Scientist: How does the starting nanobody sit on its target, a BrnT family toxin from Candidatus Gottesmanbacteria?

Target: MSKSPDFNRLQRFDWDVSNINKNKEKHKVEHQECEEIFTNKPLVFIEDKQHSQTENRWGALGKTNKGRLLVIYFTIRTDKIRVISARDQGKKDRLAYKLAENLSKKQSKERGDKSK

Starting design: EVQLVESGGGLVQAGDSLRLSCTASGRTLSRYAAAWFRQAPGKEREFVSVILASSGVTDYADSVRGRFSISADSAKNTVYLQMNSLKPEDTAVYYCAVAPPDVSVFAFLYDDGAHWGQGTQVTVSS

A model of the two together, with the target as the first chain:
């Protein structure tokens, strides 16, 4: 079972010269856009099977403040989020994210109706 | 260990209905998300429908919305797919899958923690 980080404790980012502009240059994703997905809902964690053998690396699906759908691969260093790769969601990612949004909205409505 | 047995497939004519069943053993489906996927020859496996067994919340692929209905019977530990108004393009092997509720239902899409049945063939002739 895949483990997800505890984001209640991880609100800071680890940017330096090696990663802050990398995804802007490669995928036209600004570092601010990377930060935004961690505050918007839903935020969906996925396993980074390509790289999890050599480091604690996670994937996340999210959206920016303007609604751009991103997939971000990251690691945790000293309780900070270190973004490694960020790009637009592919077809499989968009399906997963759409399902998460739809199911989350329906569950929230059901609980809200009962708690009135 | 979860074992899944699908049934209900077969050969039908366009416009017909079929009901697929997926019965789980080893674990109780009431604590799981369950899904149907399908794979036509030469195509990638595609999402059909999902149900969150604990809340009854469902979702569907656009290609089947309004024609297919997913449901669960916790007492029988079984998930159903009612397929109405079948079309030749619905021809595929249909797979049932389950994943734990504390893992995103998206385990199905990334093959991370999902358990899969062996599939049942549905063939819709024109």
């Amino acid at each position: 079972m895949s483990k997800s980080p505890d984001f209640n404790r991880l609100q800071r980012f680890d940017w330096d010269v090696s990663n802050i502009n990398k995804n802007k240059e490669k995928h036209k994703v600004e570092h601010q856009e990377c930060e935004e997905i961690f505050t918007n809902k839903p935020l969906v964690f996925i396993e980074d099977k390509q790289h999890s053998q050599t480091e604690n690396r996670w994937g996340a699906l999210g959206k920016t403040n303007k609604g751009r759908l991103l997939v971000i691969y990251f690691t945790i260093r000293t309780d900070k989020i270190r973004v490694i790769s960020a790009r637009d969601q592919g077809k499989k990612d968009r399906l997963a994210y759409k399902l998460a949004e739809n199911l989350s909205k329906k569950q929230s409505k059901e609980r809200g109706d009962k708690s009135k | 260990e979860v074992q899944l047995v699908e049934s209900g497939g077969g050969l039908v004519q366009a416009g017909d209905s079929l009901r697929l069943s997926c019965t789980a053993s080893g674990r109780t489906l009431s604590r799981y998300a369950a899904a149907w996927f399908r794979q036509a020859p030469g195509k990638e496996r595609e999402f059909v429908s999902v149900i969150l067994a604990s809340s009854g919340v469902t979702d569907y692929a656009d290609s089947v919305r309004g024609r297919f209905s997913i449901s669960a019977d916790s007492a029988k530990n079984t998930v159903y797919l009612q397929m109405n108004s079948l079309k030749p393009e619905d021809t595929a092997v249909y797979y049932c899958a389950v994943a734990p509720p504390d893992v995103s239902v998206f385990a199905f899409l990334y093959d991370d923690g999902a358990h899969w049945g062996q599939g049942t063939q549905v063939t819709v002739s024109s």

Colleague: Mostly along one helix. Numbering each chain sequentially, CDR2 and nearby framework residues cover the target from Leu95 to Gln107, while CDR3 meets target Lys92 to Ala100 and a neighbouring strand. These structures and all effects on binding are a model's plausible guesses, not measurements.

Scientist: Each candidate alters the best binder so far, the parent. What about Val50Arg, where valine rests against target Leu103?

Colleague: Predicted affinity is far lower, and no reliable pose emerges. A long, charged side chain probably fits poorly against that hydrophobic patch.

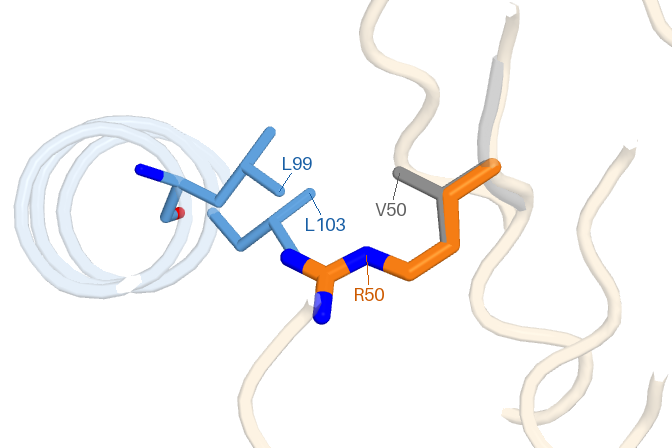
Val50Arg overlaid on the parent's pose near target Leu99 and Leu103, with the old side chain gray, the new orange and target residues blue. Each close-up shows one of several predicted models, with close polar atoms joined by dashes; some don't hold up in repeat predictions, and the text doesn't count them.

Scientist: And Thr58Ser + Val103Gly + Tyr110Pro? Threonine's backbone hydrogen-bonds to target Lys106, valine touches target Met1, and tyrosine contacts target Lys92, Asp93 and Ala96.

Colleague: They are predicted to diminish binding greatly, leaving the placement uncertain. Losing tyrosine's ring and its hydrogen bond to target Asp93 may matter, but no change is isolated.

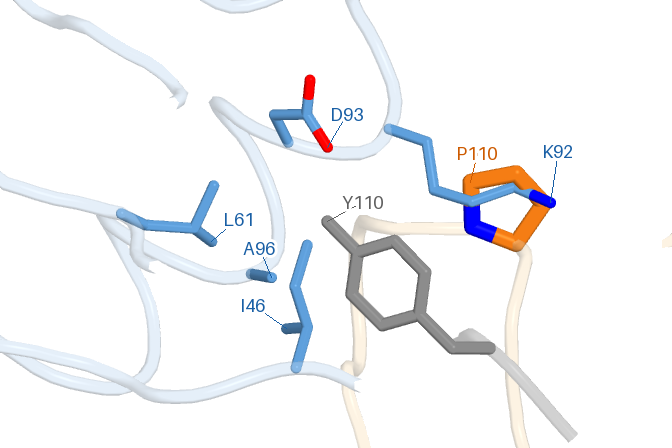
Tyr110Pro overlaid on the parent's pose near target Lys92, Asp93 and Ala96.

Scientist: Asp102Tyr + Tyr110Val + Asp112Val replaces that tyrosine too. Binder Asp102 has no steady partner, and Asp112 lies near target Glu47.

Colleague: Predicted affinity is much lower, with no dependable pose. Any relief of charge repulsion apparently cannot offset the combined damage.

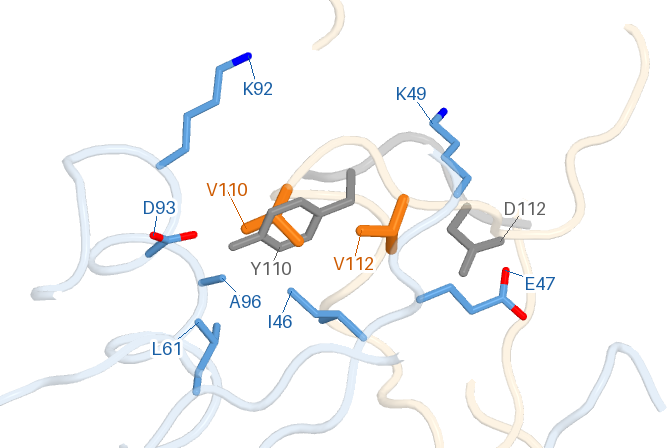
Tyr110Val + Asp112Val near target Ile46, Glu47, Lys92 and Asp93.

Scientist: What about Phe106Ala, removing a ring that lies against target Val44, Ala96 and Ala100?

Colleague: That is predicted to boost binding, and it becomes the parent. Alanine only grazes the target, but binder Leu109 gains contact with target Lys92, and binder Asp112 hydrogen-bonds to target Glu47's backbone. Less bulk may let CDR3 settle better.

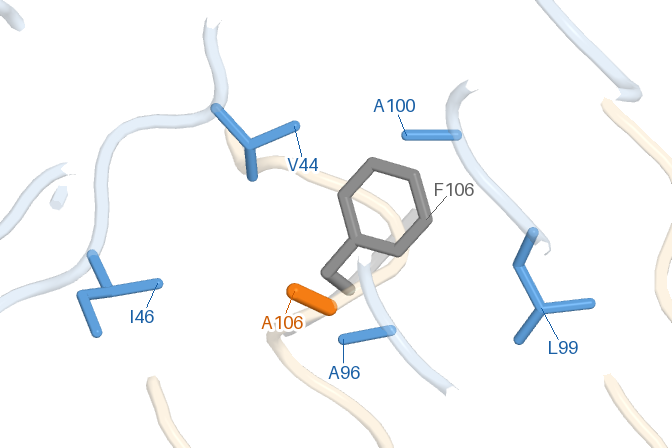
Phe106Ala near target Val44, Ile46, Ala96 and Ala100.

Scientist: Gly113Gln, where glycine has no lasting contact?

Colleague: Predicted affinity is lower. Glutamine reaches target Glu47, but binder Asp112 loses its hydrogen bond there, perhaps a poor trade.

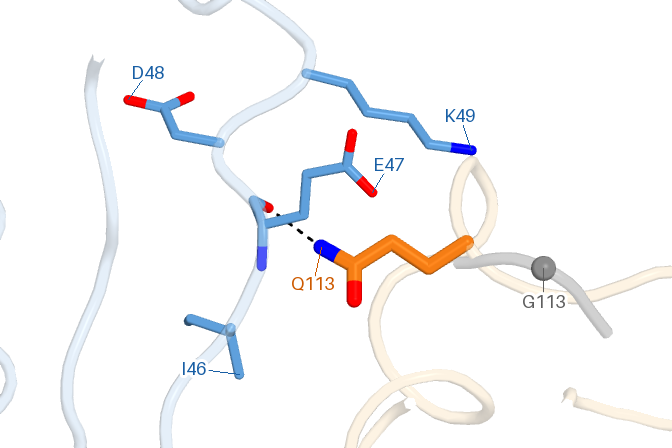
Gly113Gln near target Glu47 and Lys49.

Scientist: And Val50Ala, shortening the side chain against target Leu103?

Colleague: Expected affinity is far lower. That contact disappears, and binder Leu52 and Leu109 each lose one too. Considering arginine as well, valine's moderate hydrophobic bulk seems to suit this spot.

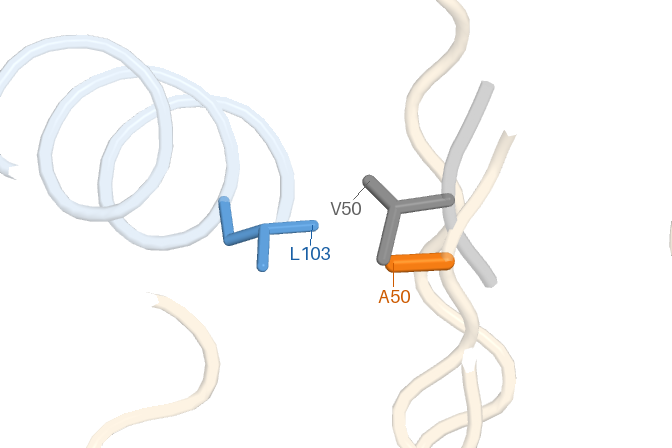
Val50Ala beside target Leu103.

Scientist: How about Asp102Ser + Val103Leu + Leu109Gly? In this parent, aspartate and valine lie by target Ser2, while leucine meets target Lys92, Leu95 and Ala96.

Colleague: The trio is predicted to diminish binding sharply, and the pose is unresolved. Glycine could sacrifice packing and loosen the loop, though the other changes may contribute.

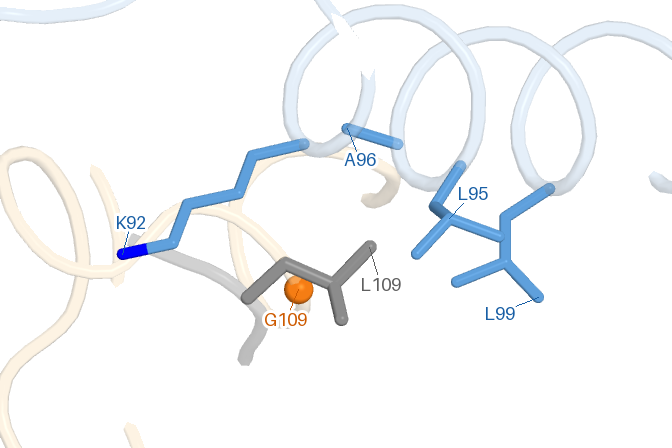
Leu109Gly near target Lys92, Leu95 and Ala96.

Scientist: Ser55His, where serine brushes target Gln107?

Colleague: Predicted affinity is about the same, so the parent stays. Histidine merely skims target Gln107 and Glu110, suggesting a peripheral position.

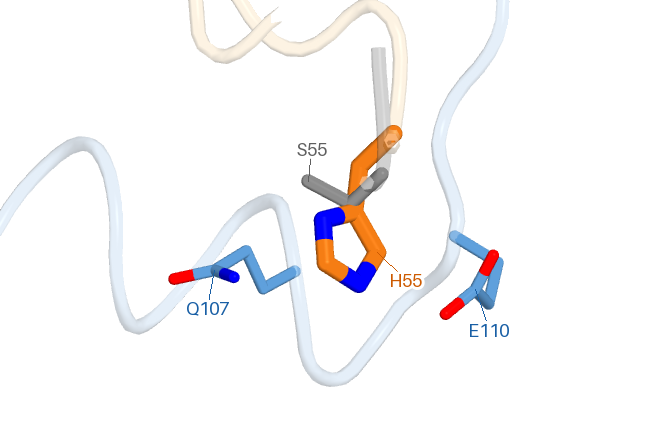
Ser55His near target Gln107 and Glu110.

Scientist: What of Asp111Ser? Aspartate makes a backbone hydrogen bond with target Lys49.

Colleague: Computed affinity is lower, and the bond is gone. Aspartate may help hold the loop where that bond can form.

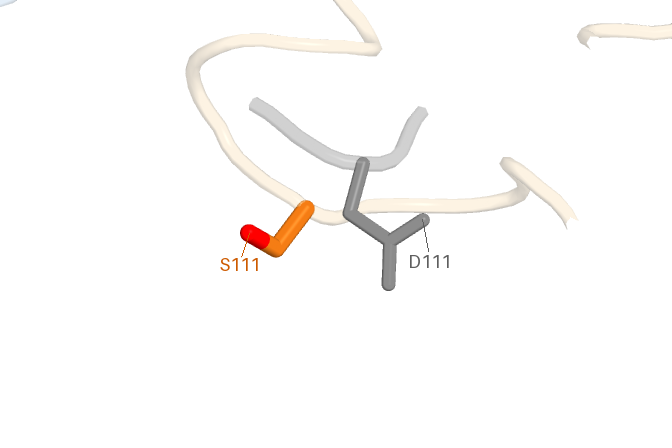
Asp111Ser, with no target residue close enough to draw.

Scientist: And Ser55Val + Asp59Thr + Ser104Thr? Both serines touch the target lightly; aspartate meets target Leu99, hydrogen-bonds to Asn102 and pairs with Lys106's charge.

Colleague: This candidate has far lower predicted affinity and no trustworthy pose. Disrupting aspartate's polar contacts is one possible cause, inseparable here from the others.

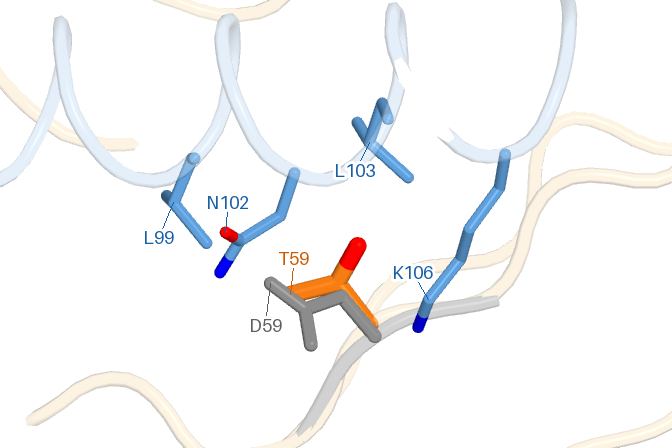
Asp59Thr overlaid on the parent's pose near target Leu99, Asn102 and Lys106.

Scientist: Val103Arg, where valine just reaches target Met1 and Ser2?

Colleague: Predicted affinity is higher, and the change is kept. Arginine finds no steady partner, but binder Val105 shifts from target Leu103 to Ala96 and Ala100, while binder Leu109 loses packing against target Lys92. The benefit may come indirectly, through loop shape.

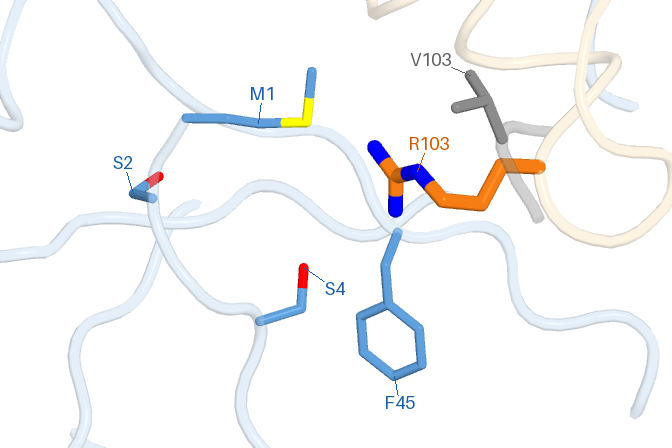
Val103Arg near target Met1, Ser2, Ser4 and Phe45.

Scientist: What about Thr58Ile + Asp59Asn + Leu109Phe? Threonine and aspartate both engage target Lys106; leucine now touches target Ala96 and makes a backbone hydrogen bond with Lys92.

Colleague: Together they are predicted to boost binding, giving a new parent. Both backbone bonds persist, and phenylalanine adds contact with target Leu95. Asparagine keeps the hydrogen bond to target Asn102 without the salt bridge. Binder Val50 and Leu52 each lose a contact, but binder Arg65 no longer sits near the like-charged target Lys106. Added packing and reduced repulsion could both help.

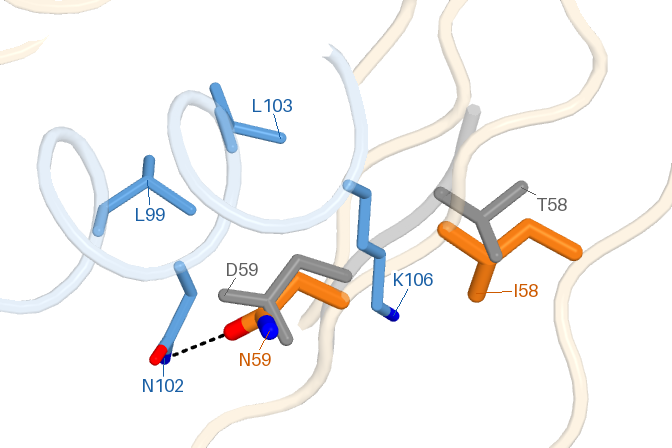
Thr58Ile + Asp59Asn near target Leu99, Asn102 and Lys106.

Scientist: Ser55Asn, with serine now grazing target Gln107 and Glu110?

Colleague: Expected affinity is essentially unchanged, and serine stays. Asparagine makes no lasting contact, again suggesting that little depends on this edge.

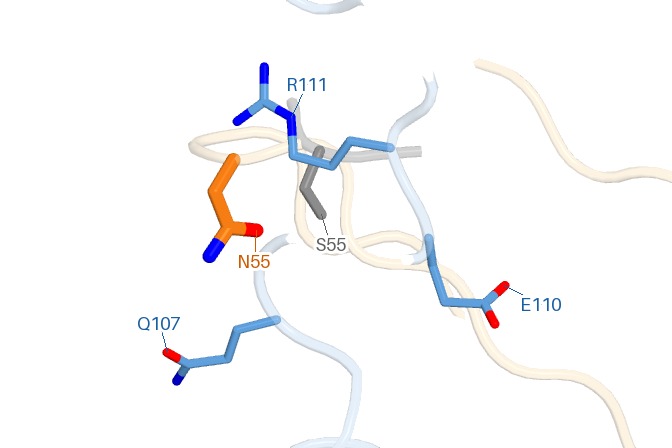
Ser55Asn near target Gln107, Glu110 and Arg111.

Scientist: And Tyr110Val alone? Tyrosine nestles among target Ile46, Leu61, Lys92 and Ala96, hydrogen-bonding to Asp93.

Colleague: It is predicted to diminish binding. Of those target partners, only Ile46 and Lys92 remain, and binder Phe109 loses its backbone bond. Valine lacks the hydroxyl and is probably too short to fill the site.

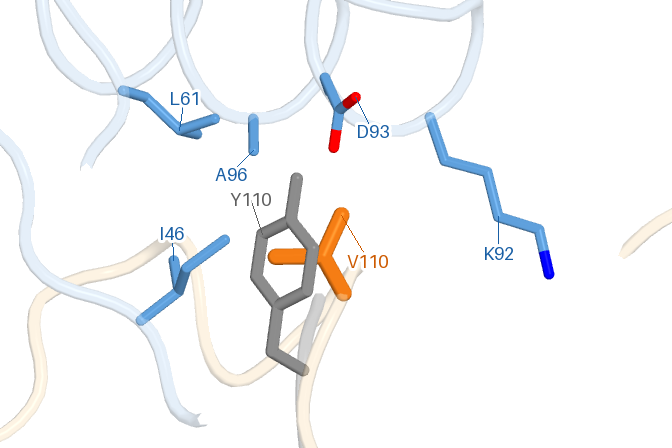
Tyr110Val near target Ile46, Leu61, Lys92, Asp93 and Ala96.

Scientist: How does Ser55Asn + Asn59Asp + Gly113Gln fare? Serine skims the helix, asparagine contacts target Leu99 and Asn102, and glycine has no regular partner.

Colleague: Predicted affinity is roughly level, so the parent stands. The salt bridge to target Lys106 returns and glutamine hydrogen-bonds to target Glu47's backbone. However, binder Arg65 again approaches that lysine, and binder Phe109 loses its backbone bond. Gains and losses may cancel.

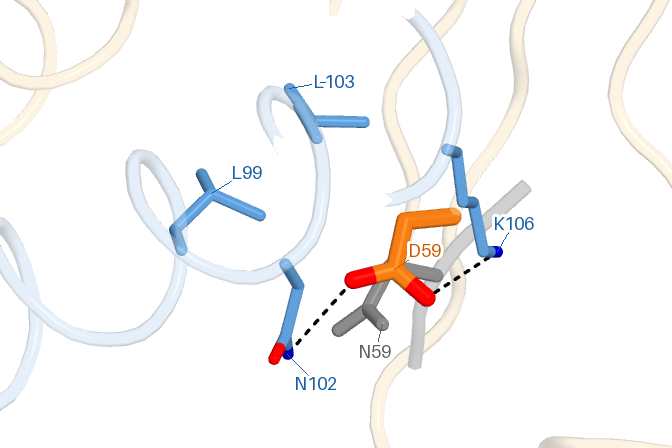
Asn59Asp near target Leu99, Asn102 and Lys106.

Scientist: What about the reversal Ile58Thr? Isoleucine's backbone bonds to target Lys106.

Colleague: Modelled affinity is lower. That bond survives, but binder Arg65 nears the lysine and binder Asn59, Val105 and Phe109 each lose a contact, despite new packing against target Leu103. Isoleucine may influence how the whole binder sits.

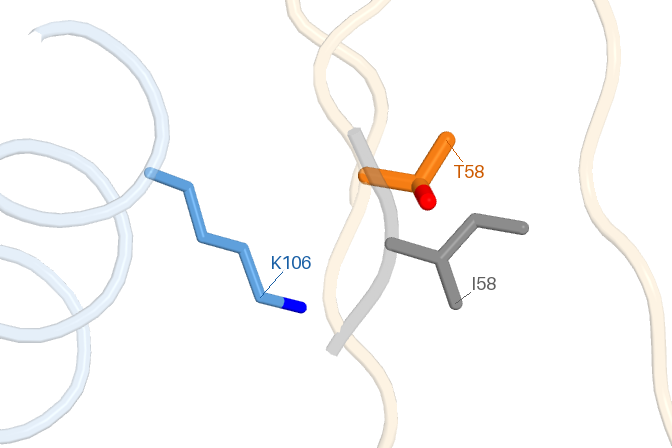
Ile58Thr beside target Lys106.

Scientist: And Ile58Tyr, at the same backbone contact?

Colleague: Tyrosine is also predicted to diminish binding. The bond remains and binder Val50 regains target Leu103, so the contacts don't explain it.

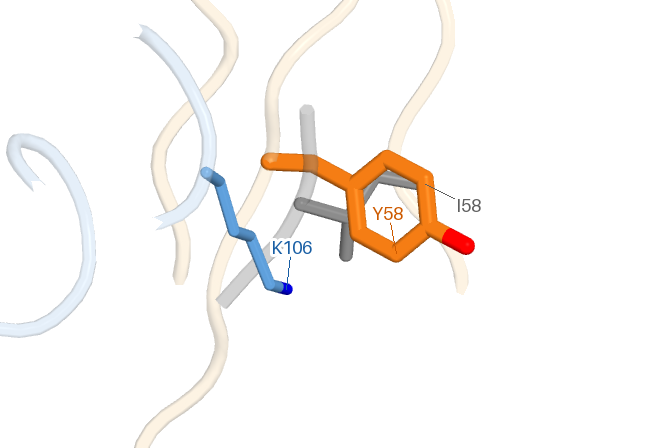
Ile58Tyr beside target Lys106.

Scientist: Phe109Leu? Phenylalanine covers target Leu95 and Ala96, with a backbone bond to Lys92.

Colleague: Leucine gives lower predicted affinity. Contact with target Leu95 disappears, as does binder Ile58's bond to target Lys106. The larger ring probably spans this surface better.

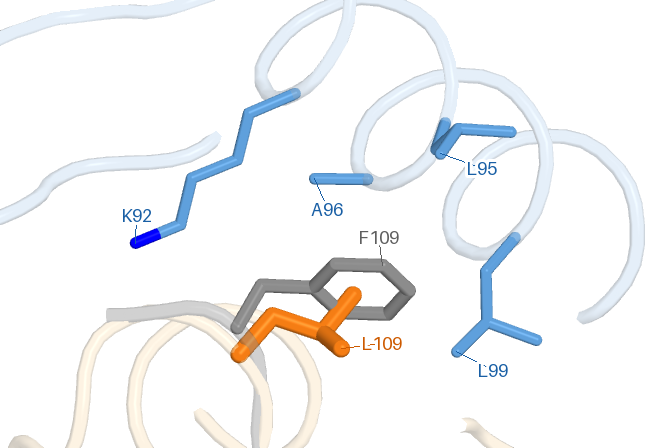
Phe109Leu near target Lys92, Leu95, Ala96 and Leu99.

Scientist: Which design comes out best?

Colleague: The one carrying Thr58Ile + Asp59Asn + Val103Arg + Phe106Ala + Leu109Phe. Its predicted affinity is far higher than the starting design's, with moderate confidence in the modelled interface.

Final design: EVQLVESGGGLVQAGDSLRLSCTASGRTLSRYAAAWFRQAPGKEREFVSVILASSGVINYADSVRGRFSISADSAKNTVYLQMNSLKPEDTAVYYCAVAPPDRSVAAFFYDDGAHWGQGTQVTVSS

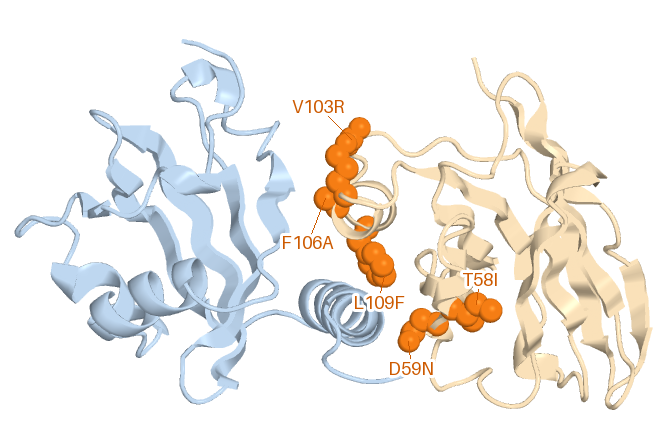
The final complex, with the target pale blue, the binder pale orange and changed side chains as orange spheres.

Scientist: So what does this target want from a binder?

Colleague: The predictions favor hydrophobic cover over target Leu95, Ala96, Leu99 and Ala100, supplied by binder Phe47, Val105 and an aromatic Phe109. Binder Tyr110 bridges helix and strands while hydrogen-bonding to target Asp93. Polar contacts complete the interface: binder Asn59 with target Asn102, binder Asp62 with target Lys98, and binder Ile58's backbone with target Lys106.

On the binder, they also favor small alanine at 106, valine at 50, isoleucine at 58, arginine at 103 and aspartate at 111, some apparently for indirect reasons. Position 55 tolerates histidine or asparagine without gain. They argue against arginine or alanine at 50, glutamine alone at 113, and removing the rings at 109 or 110.